# Designing an antibody Fv against RutC

The target is the 3-aminoacrylate deaminase RutC from Acinetobacter baylyi.

Target sequence: MPKEIILPEGTPPPLAPYVPATKADNIVYVSGILPLDENNDVVHVGDAAAQTRHVLETIKHILSNAGGSLKDVTFNHIFLRDWADYPAINQVYAEYFPEERPARYCVQVGLVKPDALIEIASVAHV

Starting Fv, with each chain numbered sequentially: VH: QVQLVQSGAEVKKPGASVKVSCKASGYTFISYYIHWVRQAPGQGLEWMGYINPKRGFPKYNEKFKGKATMTSDTSASTAYMELSSLRSDDTAVYYCARQGLENFSLAYWGQGTTVTVSS VL: DIVMTQSPSTLSASVGDRVTITCKASQSVVEMLAWYQQKPGKAPKLLISDASVLQSGVPSRFSGSGSGTEFTLTISSLQPDDFATYFCQQPYIDNSTFGQGTKLEIK

Computed backbone of the complex, before any changes:
Amino acid sequence: MPKEIILPEGTPPPLAPYVPATKADNIVYVSGILPLDENNDVVHVGDAAAQTRHVLETIKHILSNAGGSLKDVTFNHIFLRDWADYPAINQVYAEYFPEERPARYCVQVGLVKPDALIEIASVAHV
Amino acid sequence: QVQLVQSGAEVKKPGASVKVSCKASGYTFISYYIHWVRQAPGQGLEWMGYINPKRGFPKYNEKFKGKATMTSDTSASTAYMELSSLRSDDTAVYYCARQGLENFSLAYWGQGTTVTVSS
Amino acid sequence: DIVMTQSPSTLSASVGDRVTITCKASQSVVEMLAWYQQKPGKAPKLLISDASVLQSGVPSRFSGSGSGTEFTLTISSLQPDDFATYFCQQPYIDNSTFGQGTKLEIK
Repeated sequence: MPKEIILPEGTPPPLAPYVPATKADNIVYVSGILPLDENNDVVHVGDAAAQTRHVLETIKHILSNAGGSLKDVTFNHIFLRDWADYPAINQVYAEYFPEERPARYCVQVGLVKPDALIEIASVAHV
Repeated sequence: QVQLVQSGAEVKKPGASVKVSCKASGYTFISYYIHWVRQAPGQGLEWMGYINPKRGFPKYNEKFKGKATMTSDTSASTAYMELSSLRSDDTAVYYCARQGLENFSLAYWGQGTTVTVSS
Repeated sequence: DIVMTQSPSTLSASVGDRVTITCKASQSVVEMLAWYQQKPGKAPKLLISDASVLQSGVPSRFSGSGSGTEFTLTISSLQPDDFATYFCQQPYIDNSTFGQGTKLEIK
């Protein structure tokens, strides 16, 4: 099945060998999304809730360019830096996935940007 | 065993400032946010904001921006809230509280610190 | 801000009664809703998180239900220790807010 690259208009140059998402058949694989602005700088430094909102809005935007929405997400991979941020991340997450929730896991890890507190990768079926 | 012990009652004149302390014990201080909640006499509860003690990052209810300053000292396992430019309507009991594991539900509370502002 | 409205403001009841307190949010909070008990001169005590999750050490006569905008705290058989003021709280959306409180008094 041919792979389609999902590249929303205005996406900054990638920091590494990746694309925002790929689509094959009806399945969209969204890359790990960090809370970055158009210059690939971390936004909302220190604010886990605002960073999570930024990440989820970015995923939502990428999915819209693939013919989907957050309602089409079936799996979320959640990477956080500090467990103290878990409630903040969860509260924002629940705002974006209020019903028919996807499967997920959440683990504490180091992230490739020192000021990033959260990274999310999504799988969606559109 | 989780305990939050607050500093004692304060009586202040209008225009002064006050710094309330909240000493935590029985858990890893930097692993949980500390919230501040006020209760004016005969009134309900108002959420004032929180601090992430590991990063020293506060987030304020808009009503209290410029009024409250939230800080922490990780070496003393203590959170602080300073109220500036006190007015009589700042008279209240001020609580610190620790979040639970999964959300900002406030599982543990300090005993409260009464701040009285009178001319 | 999300306004949390409790009803009734005051409730008179007898030991053994089943009592229900309602909390209404001005917009959906999903299930992110907490209930607290406060006695005079004391700090609030968390009873229920996530609308229905009973906290450790809280008697099983307390229960919570609801989602979205409407939530209920129920005490199935009122005990003398339950006379207090009860608050709901939405702890996350925009800016955390509490209901105005419900005072539960002995009849």

All structures and binding outcomes here are computed predictions, not measurements.

## Design 1

Problem: Evaluate the effect on affinity of tryptophan in place of heavy-chain Arg55 and asparagine in place of light-chain Tyr92.

Solution: Predicted affinity falls sharply. In the parent sequence, Arg55 forms salt bridges with target Asp82 and Asp85, while Tyr92 rests against target Gln91. The variant cannot be placed reliably. Losing a positive charge beside two acids is a plausible cause, though either edit could be responsible.

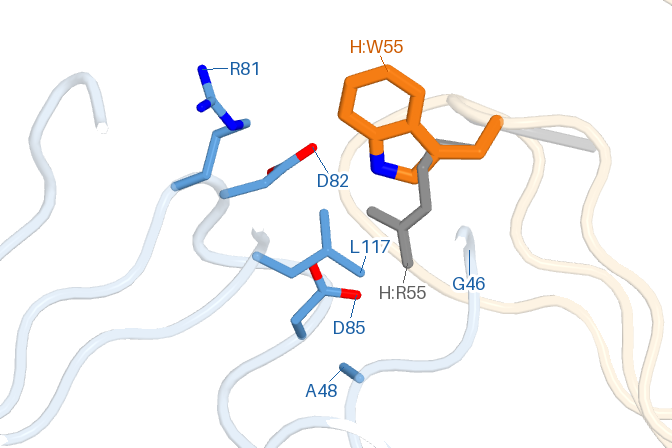
Tryptophan in place of heavy-chain Arg55 near target Asp82 and Asp85, with the old side chain gray, the new orange and the target blue. The close-ups each come from a single predicted structure, whose polar contacts are dashed; a bond that most other predictions lack is treated as absent in the text.

## Design 2

Problem: Should we prioritize methionine in place of heavy-chain Ser31 and aspartate in place of light-chain Glu31?

Solution: There is no particular reason to; predicted binding is about unchanged. Methionine settles against target Trp83, while the shorter aspartate loses the salt bridge to target Arg101. Gains and losses may cancel.

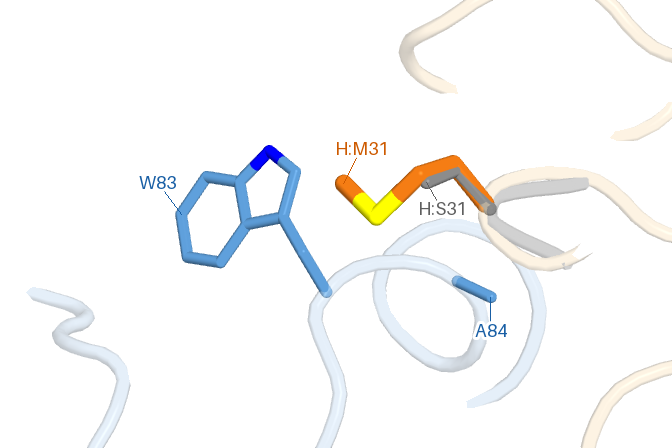
Methionine in place of heavy-chain Ser31, with target Trp83 and Ala84.

## Design 3

Problem: Would tryptophan in place of heavy-chain Tyr32 and phenylalanine in place of heavy-chain Tyr33 help or hurt?

Solution: They hurt the modelled interaction badly. Tyr32 only grazes the target, but Tyr33 hydrogen-bonds to target Asp85, and phenylalanine lacks the necessary hydroxyl. That loss is a reasonable suspect, but the new pose is too uncertain to confirm it.

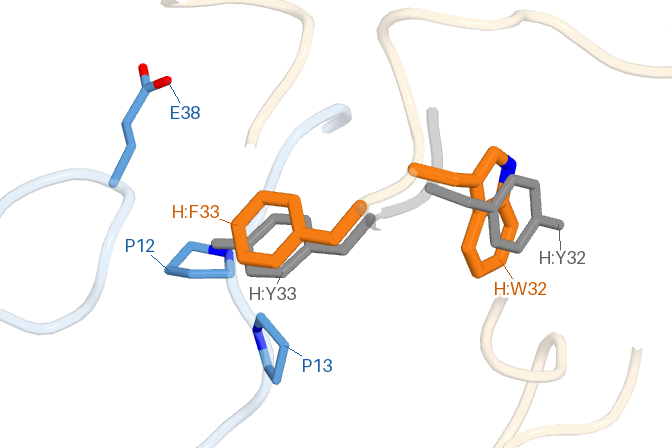
Tryptophan and phenylalanine in place of heavy-chain Tyr32 and Tyr33, with the old binder overlaid on the new pose beside target Pro12, Pro13 and Glu38.

## Design 4

Problem: Evaluate phenylalanine in place of both heavy-chain Leu101 and light-chain Tyr92.

Solution: Predicted affinity increases, and both edits enter the parent sequence. Phe101 brushes target Tyr86 and Pro87 as leucine does, and Phe92 keeps the packing on target Gln91. Elsewhere, heavy-chain Lys54 gains a salt bridge to target Asp82. The edited residues' own contacts do not explain the gain.

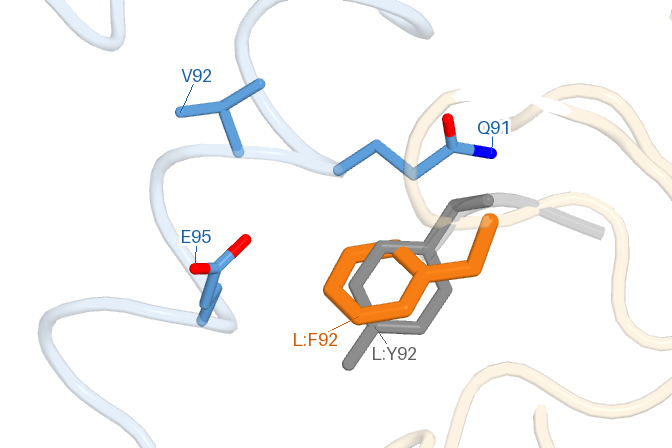
Phenylalanine in place of light-chain Tyr92, with target Gln91, Val92 and Glu95.

## Design 5

Problem: Should we prioritize isoleucine in place of heavy-chain Ser31 and asparagine in place of heavy-chain Lys59?

Solution: No; predicted binding drops steeply. Isoleucine stays as peripheral as serine, and asparagine gives up lysine's faint contact with target Asp47. Heavy-chain Asn52 and Arg55 both lose their polar links to target Asp85, suggesting a disturbance across this acidic patch.

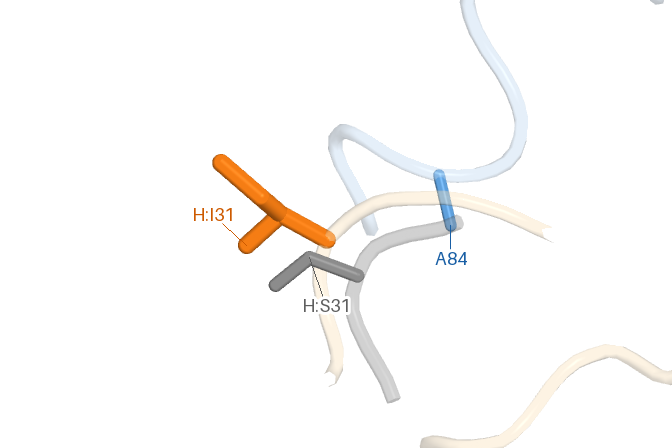
Isoleucine in place of heavy-chain Ser31, with target Ala84.

## Design 6

Problem: Would tryptophan in place of heavy-chain Ile30 and leucine in place of heavy-chain Gln99 help or hurt?

Solution: They are predicted to hurt. Tryptophan, like isoleucine, hardly reaches target Ala84. Leucine still lies against target Pro87 but cannot make glutamine's hydrogen bond to the Ala84 backbone. Heavy-chain Phe104 also leaves target Pro87 and Ala88, so its loop may sit less well.

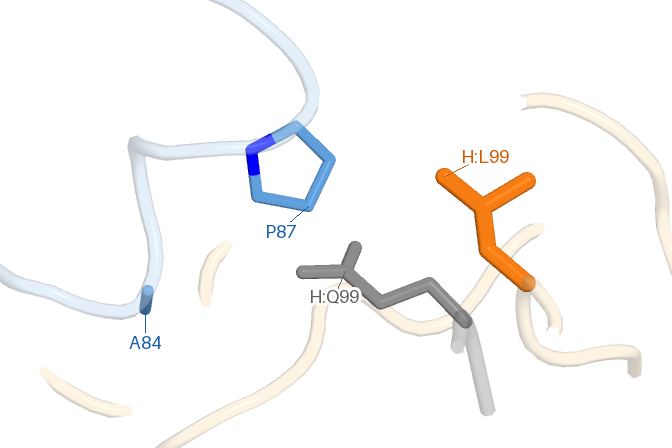
Leucine in place of heavy-chain Gln99, with target Ala84 and Pro87.

## Design 7

Problem: Evaluate serine in place of heavy-chain Phe57 and leucine in place of light-chain Met32.

Solution: There is no discernible effect on computed affinity. Serine trades the ring's packing on target Gly46 for a hydrogen bond to its backbone, and leucine meets target Gln91 as methionine does. Both look like even exchanges.

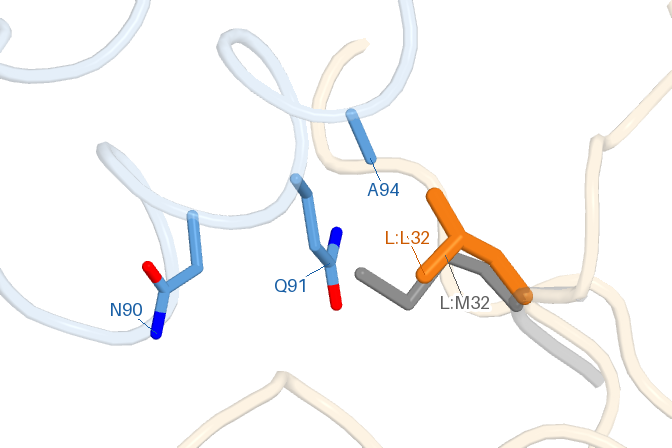
Leucine in place of light-chain Met32, with target Asn90, Gln91 and Ala94.

## Design 8

Problem: Should we prioritize leucine in place of heavy-chain Phe104 and aspartate in place of light-chain Met32?

Solution: Not especially; expected binding stays about level. Leucine keeps the ring's contacts with target Pro87 and Gln91 but loses Ala88. Aspartate replaces packing on that glutamine with a hydrogen bond, so its amide apparently accepts either kind of neighbor.

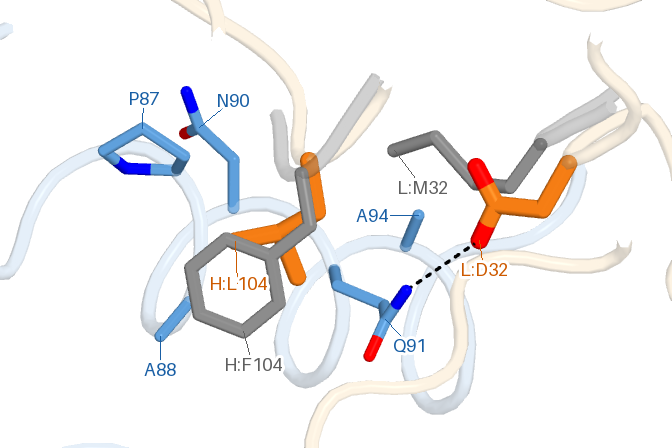
Leucine in place of heavy-chain Phe104 and aspartate in place of light-chain Met32, with target Pro87, Ala88 and Gln91.

## Design 9

Problem: Would valine in place of heavy-chain Ser31 and tryptophan in place of heavy-chain Phe101 help or hurt?

Solution: They probably hurt predicted binding. Valine remains marginal, while the larger ring packs against target Trp83 and Tyr86. However, heavy-chain Lys54 loses its salt bridge and heavy-chain Gln99 its hydrogen bond, which may outweigh the added packing.

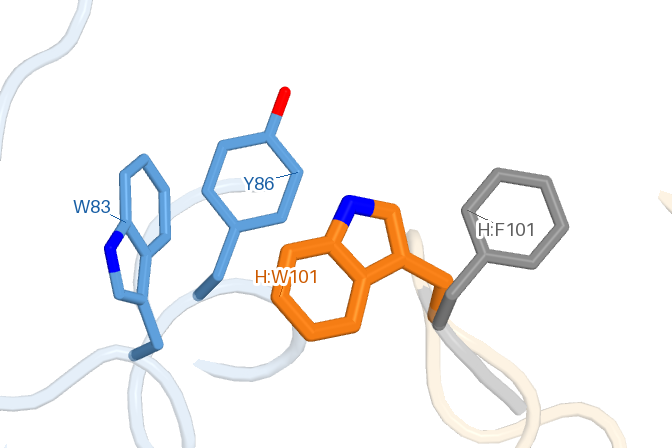
Tryptophan in place of heavy-chain Phe101, with target Trp83 and Tyr86.

## Design 10

Problem: Evaluate valine in place of heavy-chain Ser31 and glutamine in place of light-chain Val30.

Solution: Modelled affinity decreases. The new valine gains a backbone hydrogen bond with target Ala84, and glutamine exchanges packing on target Pro98 for a bond to the backbone of target Ala94. Meanwhile, heavy-chain Arg55 loses its bridge to target Asp85 and approaches the like-charged target Arg81, perhaps costing more than the new bonds repay.

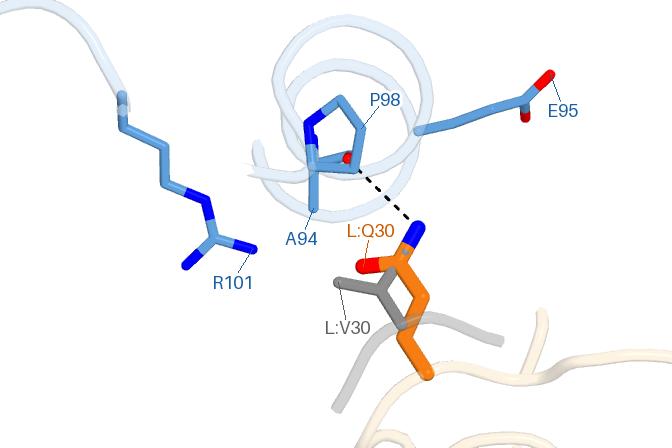
Glutamine in place of light-chain Val30, with target Ala94 and Pro98.

## Design 11

Problem: Should we prioritize histidine in place of heavy-chain Tyr33 and phenylalanine in place of heavy-chain Glu102?

Solution: No; predicted binding is far weaker, and no dependable pose emerges. Glu102 bonds to target Asn90 through its backbone, which phenylalanine could in principle preserve. Suspicion therefore leans toward the shorter histidine failing to reach target Asp85, although neither edit is tested alone.

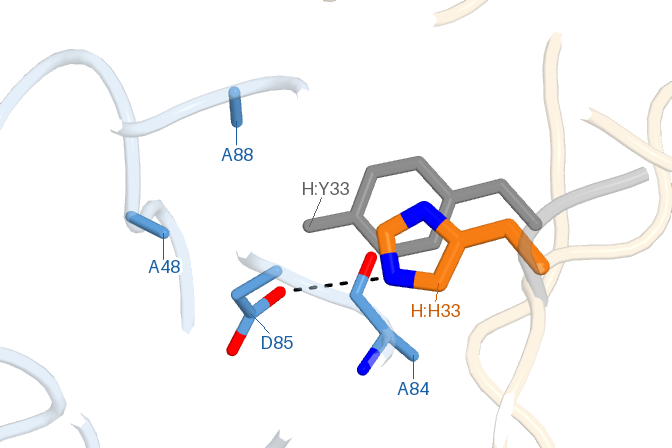
Histidine in place of heavy-chain Tyr33, with target Ala84, Asp85 and Ala88.

## Design 12

Problem: Would glutamine in place of light-chain Met32 and isoleucine in place of light-chain Phe92 help or hurt?

Solution: They hurt the computed interaction. Both positions keep their packing on target Gln91, and the new glutamine adds hydrogen bonds to it. Heavy-chain Asn52 and Phe57 lose contacts, but Design 7 tolerates similar losses, so the contacts leave this decline unexplained.

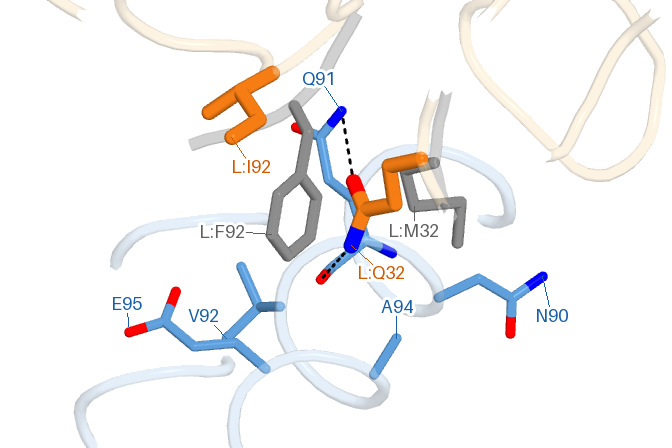
Glutamine and isoleucine in place of light-chain Met32 and Phe92, with target Gln91, Ala94 and Glu95.

## Design 13

Problem: Evaluate serine in place of light-chain Ile93 and glutamate in place of light-chain Asp94.

Solution: Predicted affinity increases greatly, and both edits join the parent sequence. The old residues only skim the target. Now Ser93 makes a backbone hydrogen bond to target Gln91, and Glu94 forms a salt bridge with target Arg53. Glutamate's extra methylene plausibly supplies the reach, and the small serine may let the loop settle, but their contributions cannot be separated.

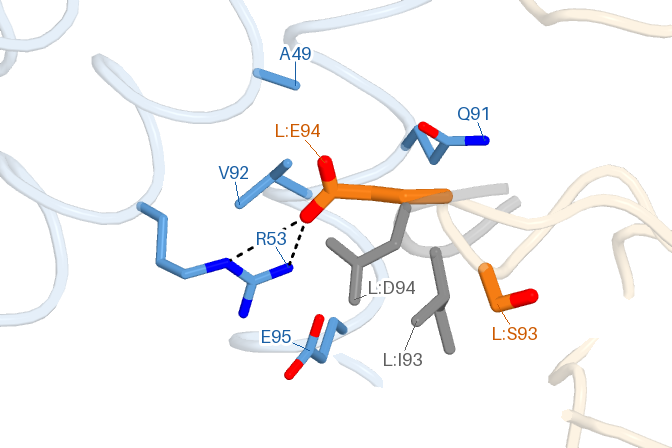
Serine and glutamate in place of light-chain Ile93 and Asp94, with target Arg53 and Gln91.

## Design 14

Problem: Should we prioritize threonine in place of heavy-chain Ile30 and leucine in place of light-chain Pro91?

Solution: Yes, mildly; predicted binding rises slightly, and both edits are kept. Threonine grazes target Ala84 as isoleucine does, and leucine retains the backbone hydrogen bond to target Gln91. The benefit may be indirect: heavy-chain Gln99 regains its bond to target Ala84, and light-chain Met32 packs against target Gln91 and Ala94.

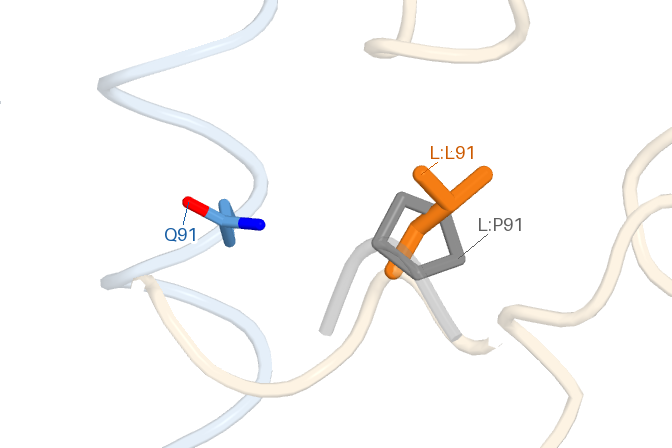
Leucine in place of light-chain Pro91, with target Gln91.

## What the predictions favor

Design 14 ranks best overall, with predicted binding far above the start. It carries heavy-chain Thr30 and Phe101 and light-chain Leu91, Phe92, Ser93 and Glu94.

Final sequence: VH: QVQLVQSGAEVKKPGASVKVSCKASGYTFTSYYIHWVRQAPGQGLEWMGYINPKRGFPKYNEKFKGKATMTSDTSASTAYMELSSLRSDDTAVYYCARQGFENFSLAYWGQGTTVTVSS VL: DIVMTQSPSTLSASVGDRVTITCKASQSVVEMLAWYQQKPGKAPKLLISDASVLQSGVPSRFSGSGSGTEFTLTISSLQPDDFATYFCQQLFSENSTFGQGTKLEIK

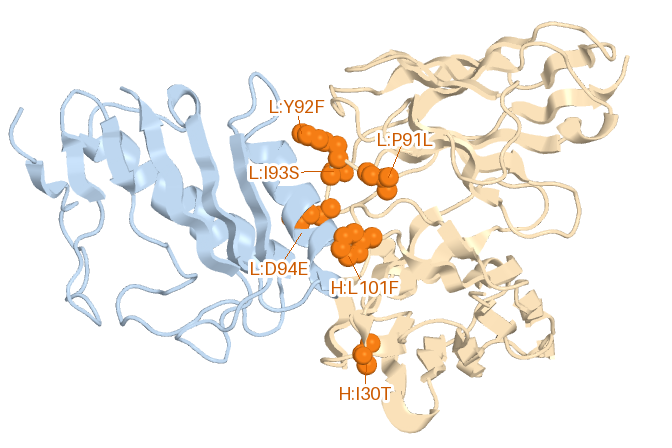
The final complex, with the target pale blue, the binder pale orange and side chains that differ from the start as orange spheres.

In the heavy chain, the predictions favor positive charges and hydrogen-bond donors facing the target's acids: Lys54 at target Asp82, Lys59 at target Asp47, and Tyr33, Asn52 and Arg55 at target Asp85. Along the target helix, they favor polar heavy-chain Gln99 for its hydrogen bond and hydrophobic side chains at heavy-chain 101 and 104.

In the light chain, they favor glutamates at 31 and 94, long enough to reach target Arg101 and Arg53. Nonpolar light-chain Val30, Met32 and Phe92 supply packing, while the backbones of light-chain 91 and 93 hold target Gln91.

They disfavor designs that replace heavy-chain Tyr33, Arg55 or Lys59 and, less strongly, heavy-chain Gln99 or light-chain Val30. Beta-branched residues at heavy-chain 31 are also suspect, although all these warnings rest on paired edits. Extra bulk or a new hydrogen bond is not expected to help when it breaks Arg55's salt bridge to target Asp85.